Tuning a minibinder against a cyanobacterial DUF2949 protein

The target is a DUF2949 domain-containing protein from Cyanophyceae, and the sequence used here may be just one domain of it. The site is a mostly helical surface with an adjoining proline-rich loop, mixing nonpolar and charged side chains.

Target sequence: MTIHTKQGGELQMSPSTYSRLIHFLQEDLSISAASLAVALRHREQDPGPLPMILWQYGLITLDQLEQIYDWMESA

Starting binder, 84 residues: SDEEEEEKVLEVMNQMIEQIINGIKNIDDPKELEKVKILFNDKVFKIMLSEYAEENGVDYSDDDLKEFRKKLMEQIDELIEKAQ

Here is the predicted structure of the unmutated complex.
Amino acid sequence: MTIHTKQGGELQMSPSTYSRLIHFLQEDLSISAASLAVALRHREQDPGPLPMILWQYGLITLDQLEQIYDWMESA
Amino acid sequence: SDEEEEEKVLEVMNQMIEQIINGIKNIDDPKELEKVKILFNDKVFKIMLSEYAEENGVDYSDDDLKEFRKKLMEQIDELIEKAQ
């Protein structure tokens, strides 16, 4: 299962949470598709939640990491 | 059975904790590690645990949540102590 972008036409399962996360990252935090691709590549070798990988590789700030989790709690 | 589900919950939670620790074990700054502890509050930990639990088809209790968050905090505290 790869990342689903904003469309998420069939939002029926746990992976749909990642599609909504990707949309939030791109639209609200302006994270580029290239940066997301980098993080997803590293996710295969660096275990952990996607937001932690983004932060670990300097693709988001700690403040943005907090915003991601605030969004996850409210969504 | 209840025992089989409990073992799955433990497995999933330990796996998640290990993944988080592996992601931050290279952080040498104790102030950054403290910020990570603040970020992984009850709410955030529940969101992450729910993702892993749903994928594995298991349920967890509030006591499970508290126990495993405490384990995470203890392991981060060990990293902070080591970094000092």

The structures here are computed, so read every effect on binding as a prediction rather than a measurement. Each variant mutates the baseline, meaning the best binder so far. The first baseline is the starting design, which has no reliable placement on the target.

Is K to H at position 35, together with E to G at position 51, an upgrade? Prediction: no, more of a sidegrade. H35, in the binder's second helix, rests against the target's L62, while G51, in the third, only grazes its P49. With no dependable starting complex to compare, these contacts say little. The baseline stays.

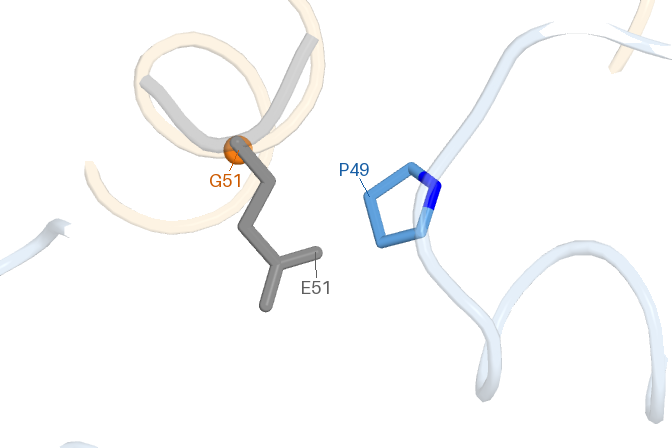
E to G at position 51 near the target's P49, with the old binder overlaid on the new pose, the old side chain gray, the new residue orange and the target blue. Each close-up shows one of several predicted models, with close polar atoms joined by dashes; only those that persist from model to model count as bonds in the text.

Would E to V at position 51 strengthen the binder's grip? Prediction: no, it weakens the grip. Neither version settles convincingly on the target, so no contact explains the loss. The mutation is dropped.

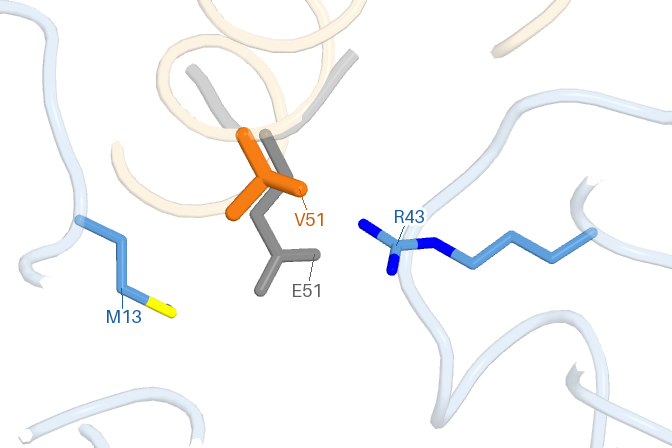
E to V at position 51, old binder overlaid on the new pose, with the target's M13 and R43.

What happens to binding with E to I at position 55 and E to A at position 78? Prediction: enhanced binding. I55, in the third helix, lies against the target's L11, G48 and P49, while A78, in the fourth, makes no lasting contact. A nonpolar side chain plausibly suits that patch better than a charged one, though the mutations are not tested separately. Both enter the baseline.

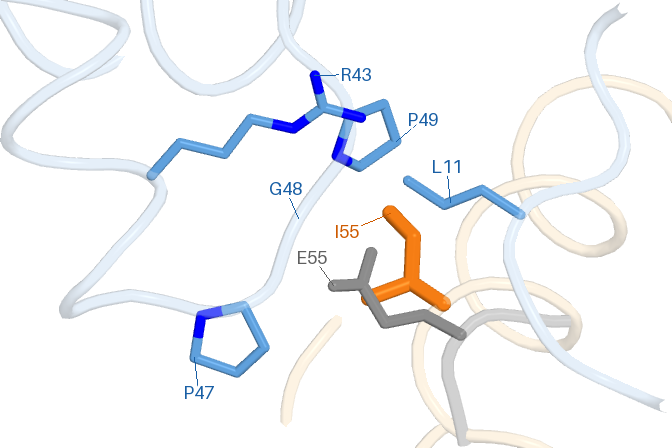
E to I at position 55, old binder overlaid on the new pose, with the target's L11, G48 and P49.

Is N to R at position 26 an improvement? Prediction: no, a sidegrade. This first-helix asparagine has no consistent partner, whereas arginine hydrogen-bonds to the backbone of the target's Q56 and leans on its Y57. The cost of pinning down a long, flexible side chain may cancel the benefit. N26 stays.

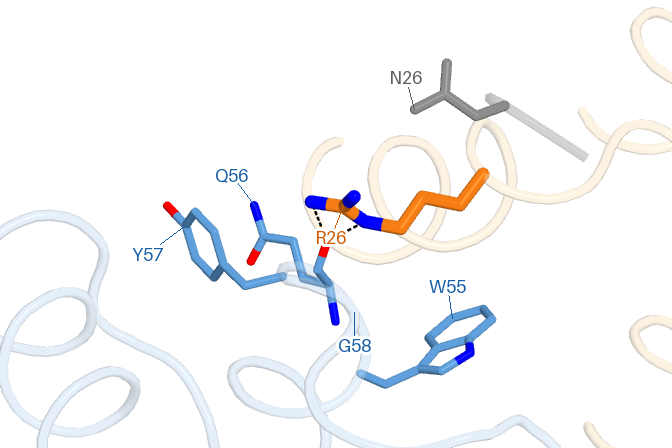
N to R at position 26, old binder overlaid on the new pose, with the target's Q56 and Y57.

Does E to Q at position 54 tighten the hold? Prediction: no, binding stays roughly where it was. The third-helix glutamate skims the target's G9 through L11 and M13. Glutamine sits against L11 and hydrogen-bonds to the backbone of Q12, but the baseline is not displaced.

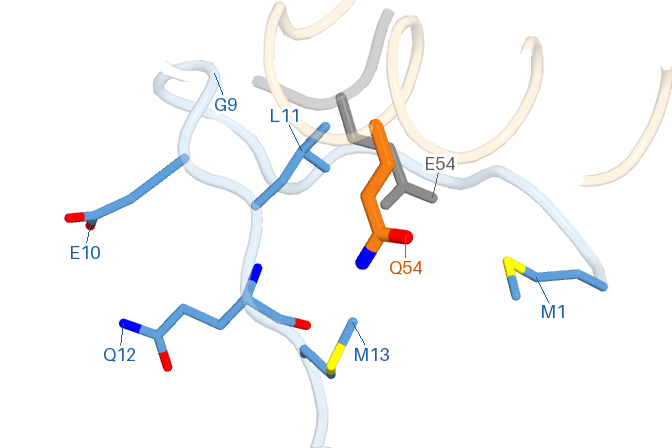
E to Q at position 54 beside the target's L11 and Q12.

How does E to D at position 54 affect binding? Prediction: essentially unaltered binding. The shorter aspartate also reaches the backbone of the target's Q12, while the binder's Q19 loses its hydrogen bond to the target's Q56. With both substitutions neutral, this stretch near the target's N-terminus seems to offer little. E54 stays.

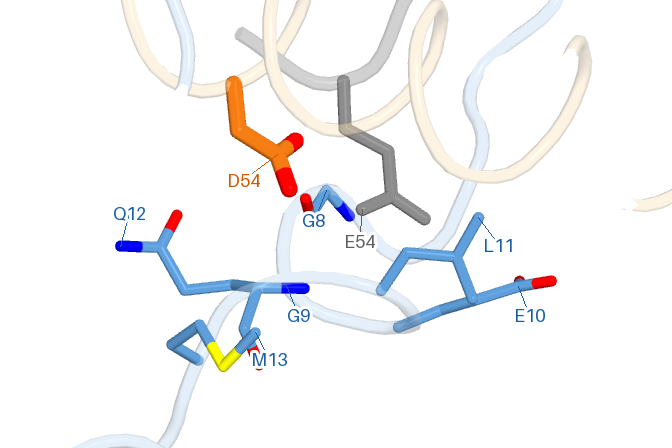
E to D at position 54 beside the target's Q12.

Is N to Y at position 56 an upgrade? Prediction: yes, an upgrade. The asparagine, in the third helix, only brushes the target's P47. Tyrosine rests against that proline and hydrogen-bonds to its backbone, and aromatic rings generally pair well with proline. The binder's Q19 also switches its hydrogen bond from the target's Q56 to the backbone of D46. Y56 joins the baseline.

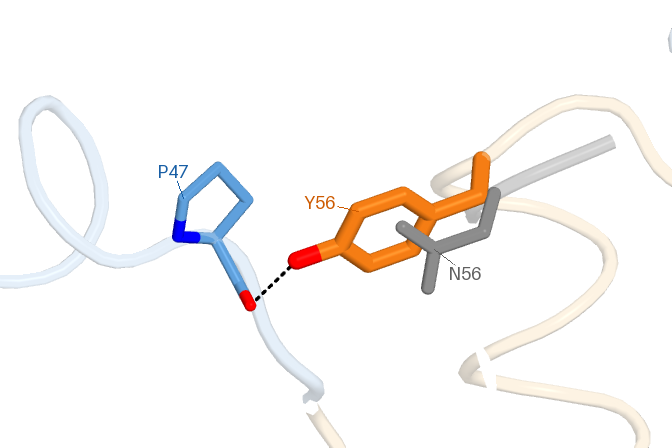
N to Y at position 56 beside the target's P47.

Would I to Q at position 20, with E to T at position 32, strengthen the grip? Prediction: no, it weakens the grip sharply. In the first helix, Q20 keeps the isoleucine's contact with the target's M52 and adds a hydrogen bond to its Q56. In the second, position 32 skims the target's L62 either way. However, the binder's Q19 and N22 stop packing against Q56, and its F40 leaves the target's W55. A polar group may be unwelcome in this greasy area, though T32 could share the blame. Neither is kept.

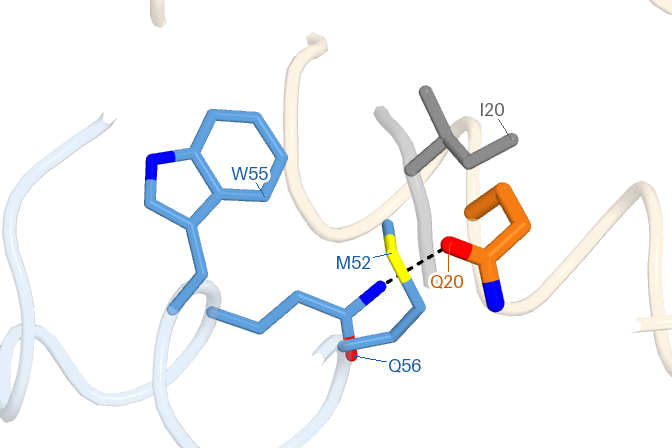
I to Q at position 20 with the target's M52, W55 and Q56.

What does V to F at position 36 do to binding? Prediction: reduced binding. This second-helix valine touches the target's L62, and phenylalanine reaches W55 as well. But the binder repositions, its F40 loses W55, and its Q19 and N22 lose contacts with the target's D46 and Q56. The ring is probably too bulky here, so V36 stays.

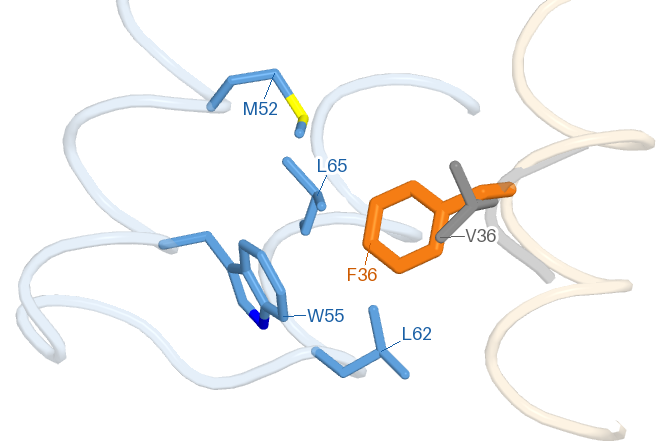
V to F at position 36, old binder overlaid on the new pose, with the target's W55 and L62.

Is Q to E at position 19, plus I to H at position 55, an upgrade? Prediction: no, a large downgrade. The first-helix glutamine hydrogen-bonds to the backbone of the target's D46, whereas glutamate brings a negative charge close to that acidic residue. H55 trades the isoleucine's contacts with the target's G48 and P49 for P47, and the binder moves. Repulsion and lost packing are both plausible causes. The pair is discarded.

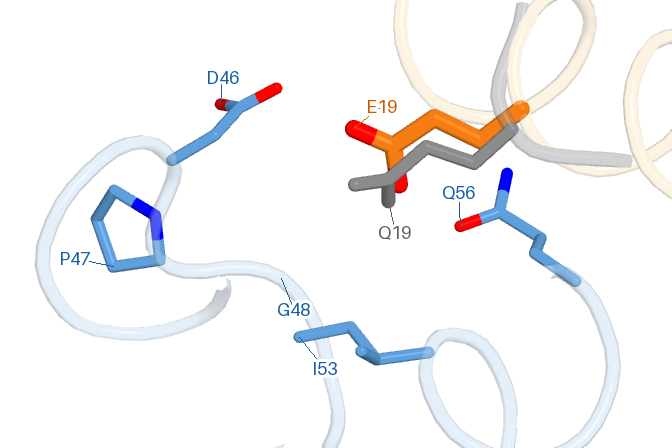
Q to E at position 19 with the target's D46 and Q56.

Would I to V at position 20 firm up the hold? Prediction: yes, it strengthens binding. Isoleucine contacts the target's M52, while the smaller valine meets both M52 and W55. The binder's V36 also reaches W55, its N22 hydrogen-bonds to the target's Q56, and its E51 meets the target's Y69. Trimming the side chain while keeping it nonpolar may let the helices seat better. V20 is carried forward.

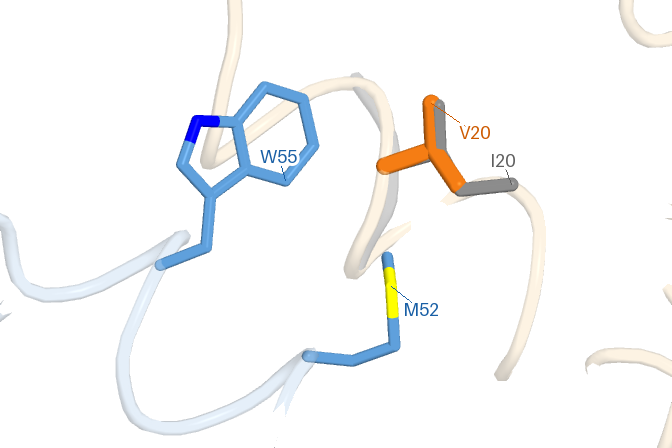
I to V at position 20 with the target's M52 and W55.

What is the effect of M to A at position 16 with G to I at position 23? Prediction: enhanced binding. Both sit in the first helix, where position 16 has no stable target contact before or after. Glycine at 23 hardly reaches the target's W55 and Q56, while isoleucine presses against both, apparently filling a gap. The binder's Q15 and Q19 give up hydrogen bonds to the target's loop, and Q19 bonds to Q56 again. Both mutations enter the baseline.

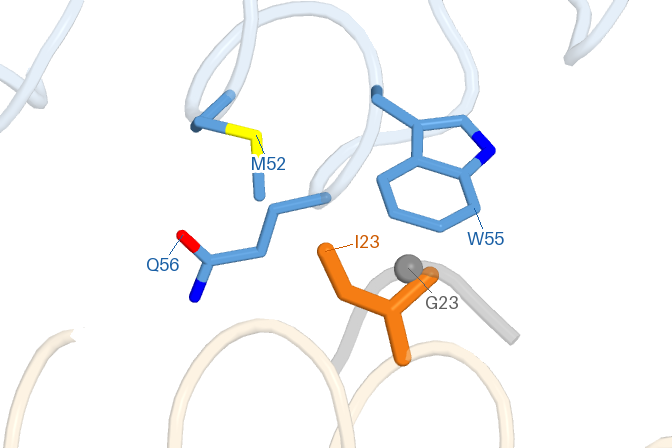
G to I at position 23 with the target's W55 and Q56.

Is I to G at position 23 an upgrade? Prediction: no, a downgrade. Without a side chain, the position loses the target's Q56 and keeps only a faint touch on W55. Because A16 is still present, this reversal isolates the value of isoleucine, which probably supplies both packing and a steadier helix. I23 stays.

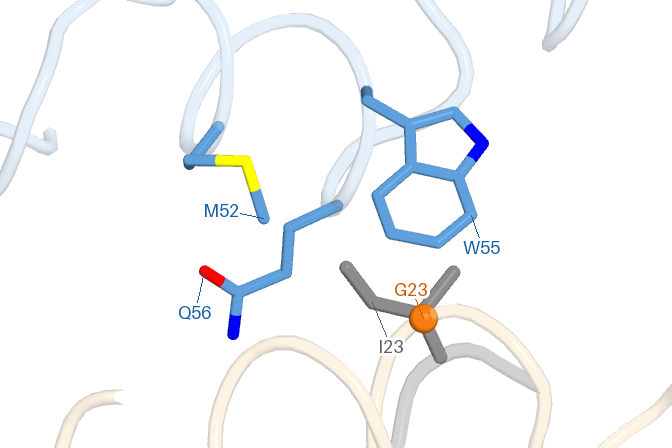
I to G at position 23 with the target's W55 and Q56.

Would Q to A at position 19, with Y to D at position 56, strengthen the grip? Prediction: no, binding stays about level. A19 loses the hydrogen bond to the target's Q56 and most of the contact with M52, and D56 lets go of the target's P47. Meanwhile the binder's V20, M48 and Y52 gain contacts with the target's W55, Y69 and M52, respectively. That may compensate, and it suggests neither replaced residue is indispensable. The baseline keeps Q19 and Y56.

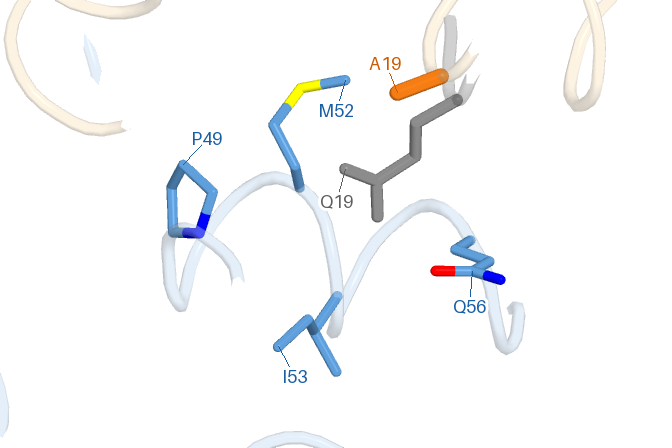
Q to A at position 19 with the target's M52 and Q56.

How does binding respond to K to L at position 35? Prediction: largely unaltered binding. Leucine might seem a natural partner for the target's L62, yet it makes less contact there than lysine does. The binder's E51 picks up the target's M72, with no clear net gain. K35 stays.

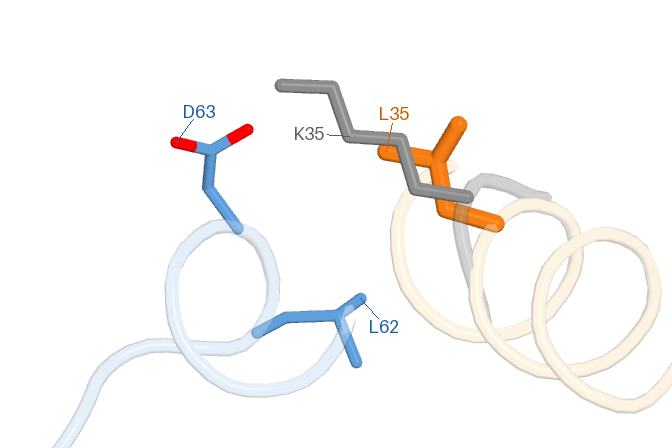
K to L at position 35 with the target's L62 and D63.

Is it an upgrade to combine Q to K at position 15, I to A at position 24, E to Q at position 54 and D to E at position 59? Prediction: yes, an upgrade. In the first helix, Q15 only skims the target's D46 and P47, whereas K15 forms a salt bridge with D46. A24 gives up the isoleucine's contact with the target's W55, and neither Q54 nor the loop residue E59 holds the target. The binder's Y52 gains the target's G48. The salt bridge is a tempting explanation, but no variant isolates it. All four enter the baseline.

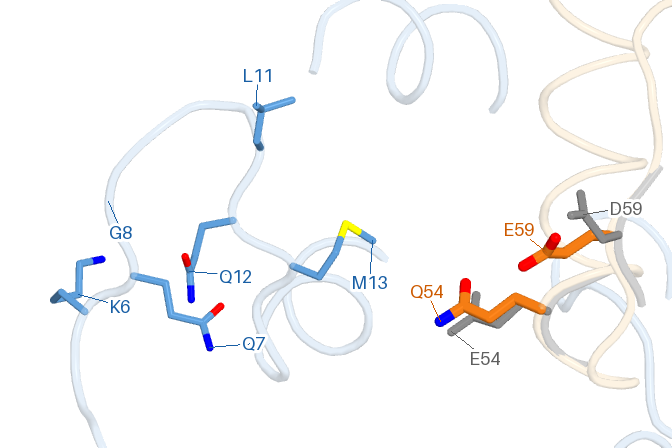
E to Q at position 54 and D to E at position 59, with the target's L11, Q12 and M13.

Does K to R at position 35 strengthen the hold? Prediction: no, binding stays roughly where it was. The lysine now only grazes the target's L62, while arginine lies against it and forms salt bridges with its D63 and E66. Water may compete for those charges, and no substitution tried here has made much difference. K35 remains.

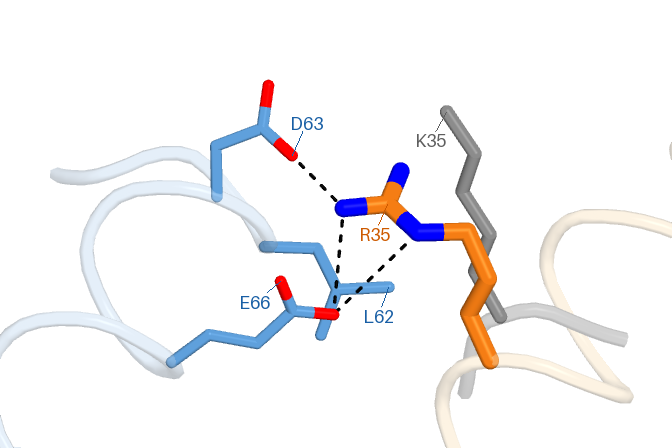
K to R at position 35 with the target's L62, D63 and E66.

What follows from M to L at position 48 with E to R at position 51? Prediction: greatly reduced binding. In the third helix, L48 keeps the methionine's contact with the target's M52 and adds P49. R51 still touches P49 but puts a positive charge near the target's R43. The binder shifts, and despite some new contacts it loses the K15 salt bridge, I47's contact with the target's M72 and I55's with P49. Repulsion is a likely contributor, though the mutations cannot be separated. Both are dropped.

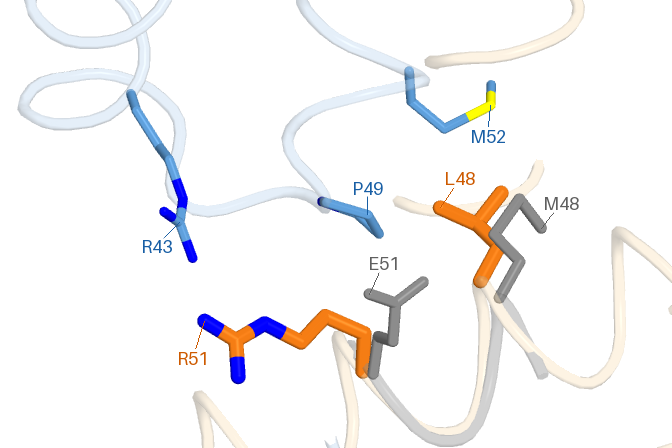
E to R at position 51 and M to L at position 48, old binder overlaid on the new pose, with the target's R43, P49 and M52.

The best design overall is the baseline that includes K15, A24, Q54 and E59. It is predicted to bind far better than the start, with a confidently modeled interface.

Final binder: SDEEEEEKVLEVMNKAIEQVINIAKNIDDPKELEKVKILFNDKVFKIMLSEYAQIYGVEYSDDDLKEFRKKLMEQIDALIEKAQ

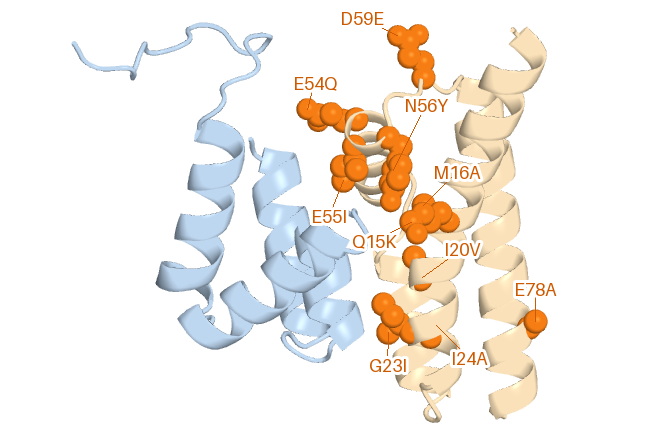
The final complex, with the target pale blue, the binder pale orange and side chains that differ from the start as orange spheres.

So what does this target want? The predictions favor well-fitted nonpolar side chains around its M52 and W55, supplied by the binder's I23, V36, F40 and M48. Size matters: isoleucine beats glycine at 23, but valine beats isoleucine at 20 and phenylalanine at 36. The binder's L39, V44 and I47 extend this cover along the target's helix from L65 to E73, although they are never varied.

At the target's P47, G48 and P49, the models favor nonpolar and aromatic partners such as the binder's Y52, I55 and Y56, though Y56 appears replaceable in some settings. Nearby, they favor K15 facing the target's D46 and a neutral residue at 19.

They argue against extra bulk at 36 and, on evidence from paired mutations, against a polar residue at 20 or like charges beside the target's D46 and R43. Extra hydrogen bonds or salt bridges from binder positions 26, 35 and 54 bring little predicted benefit.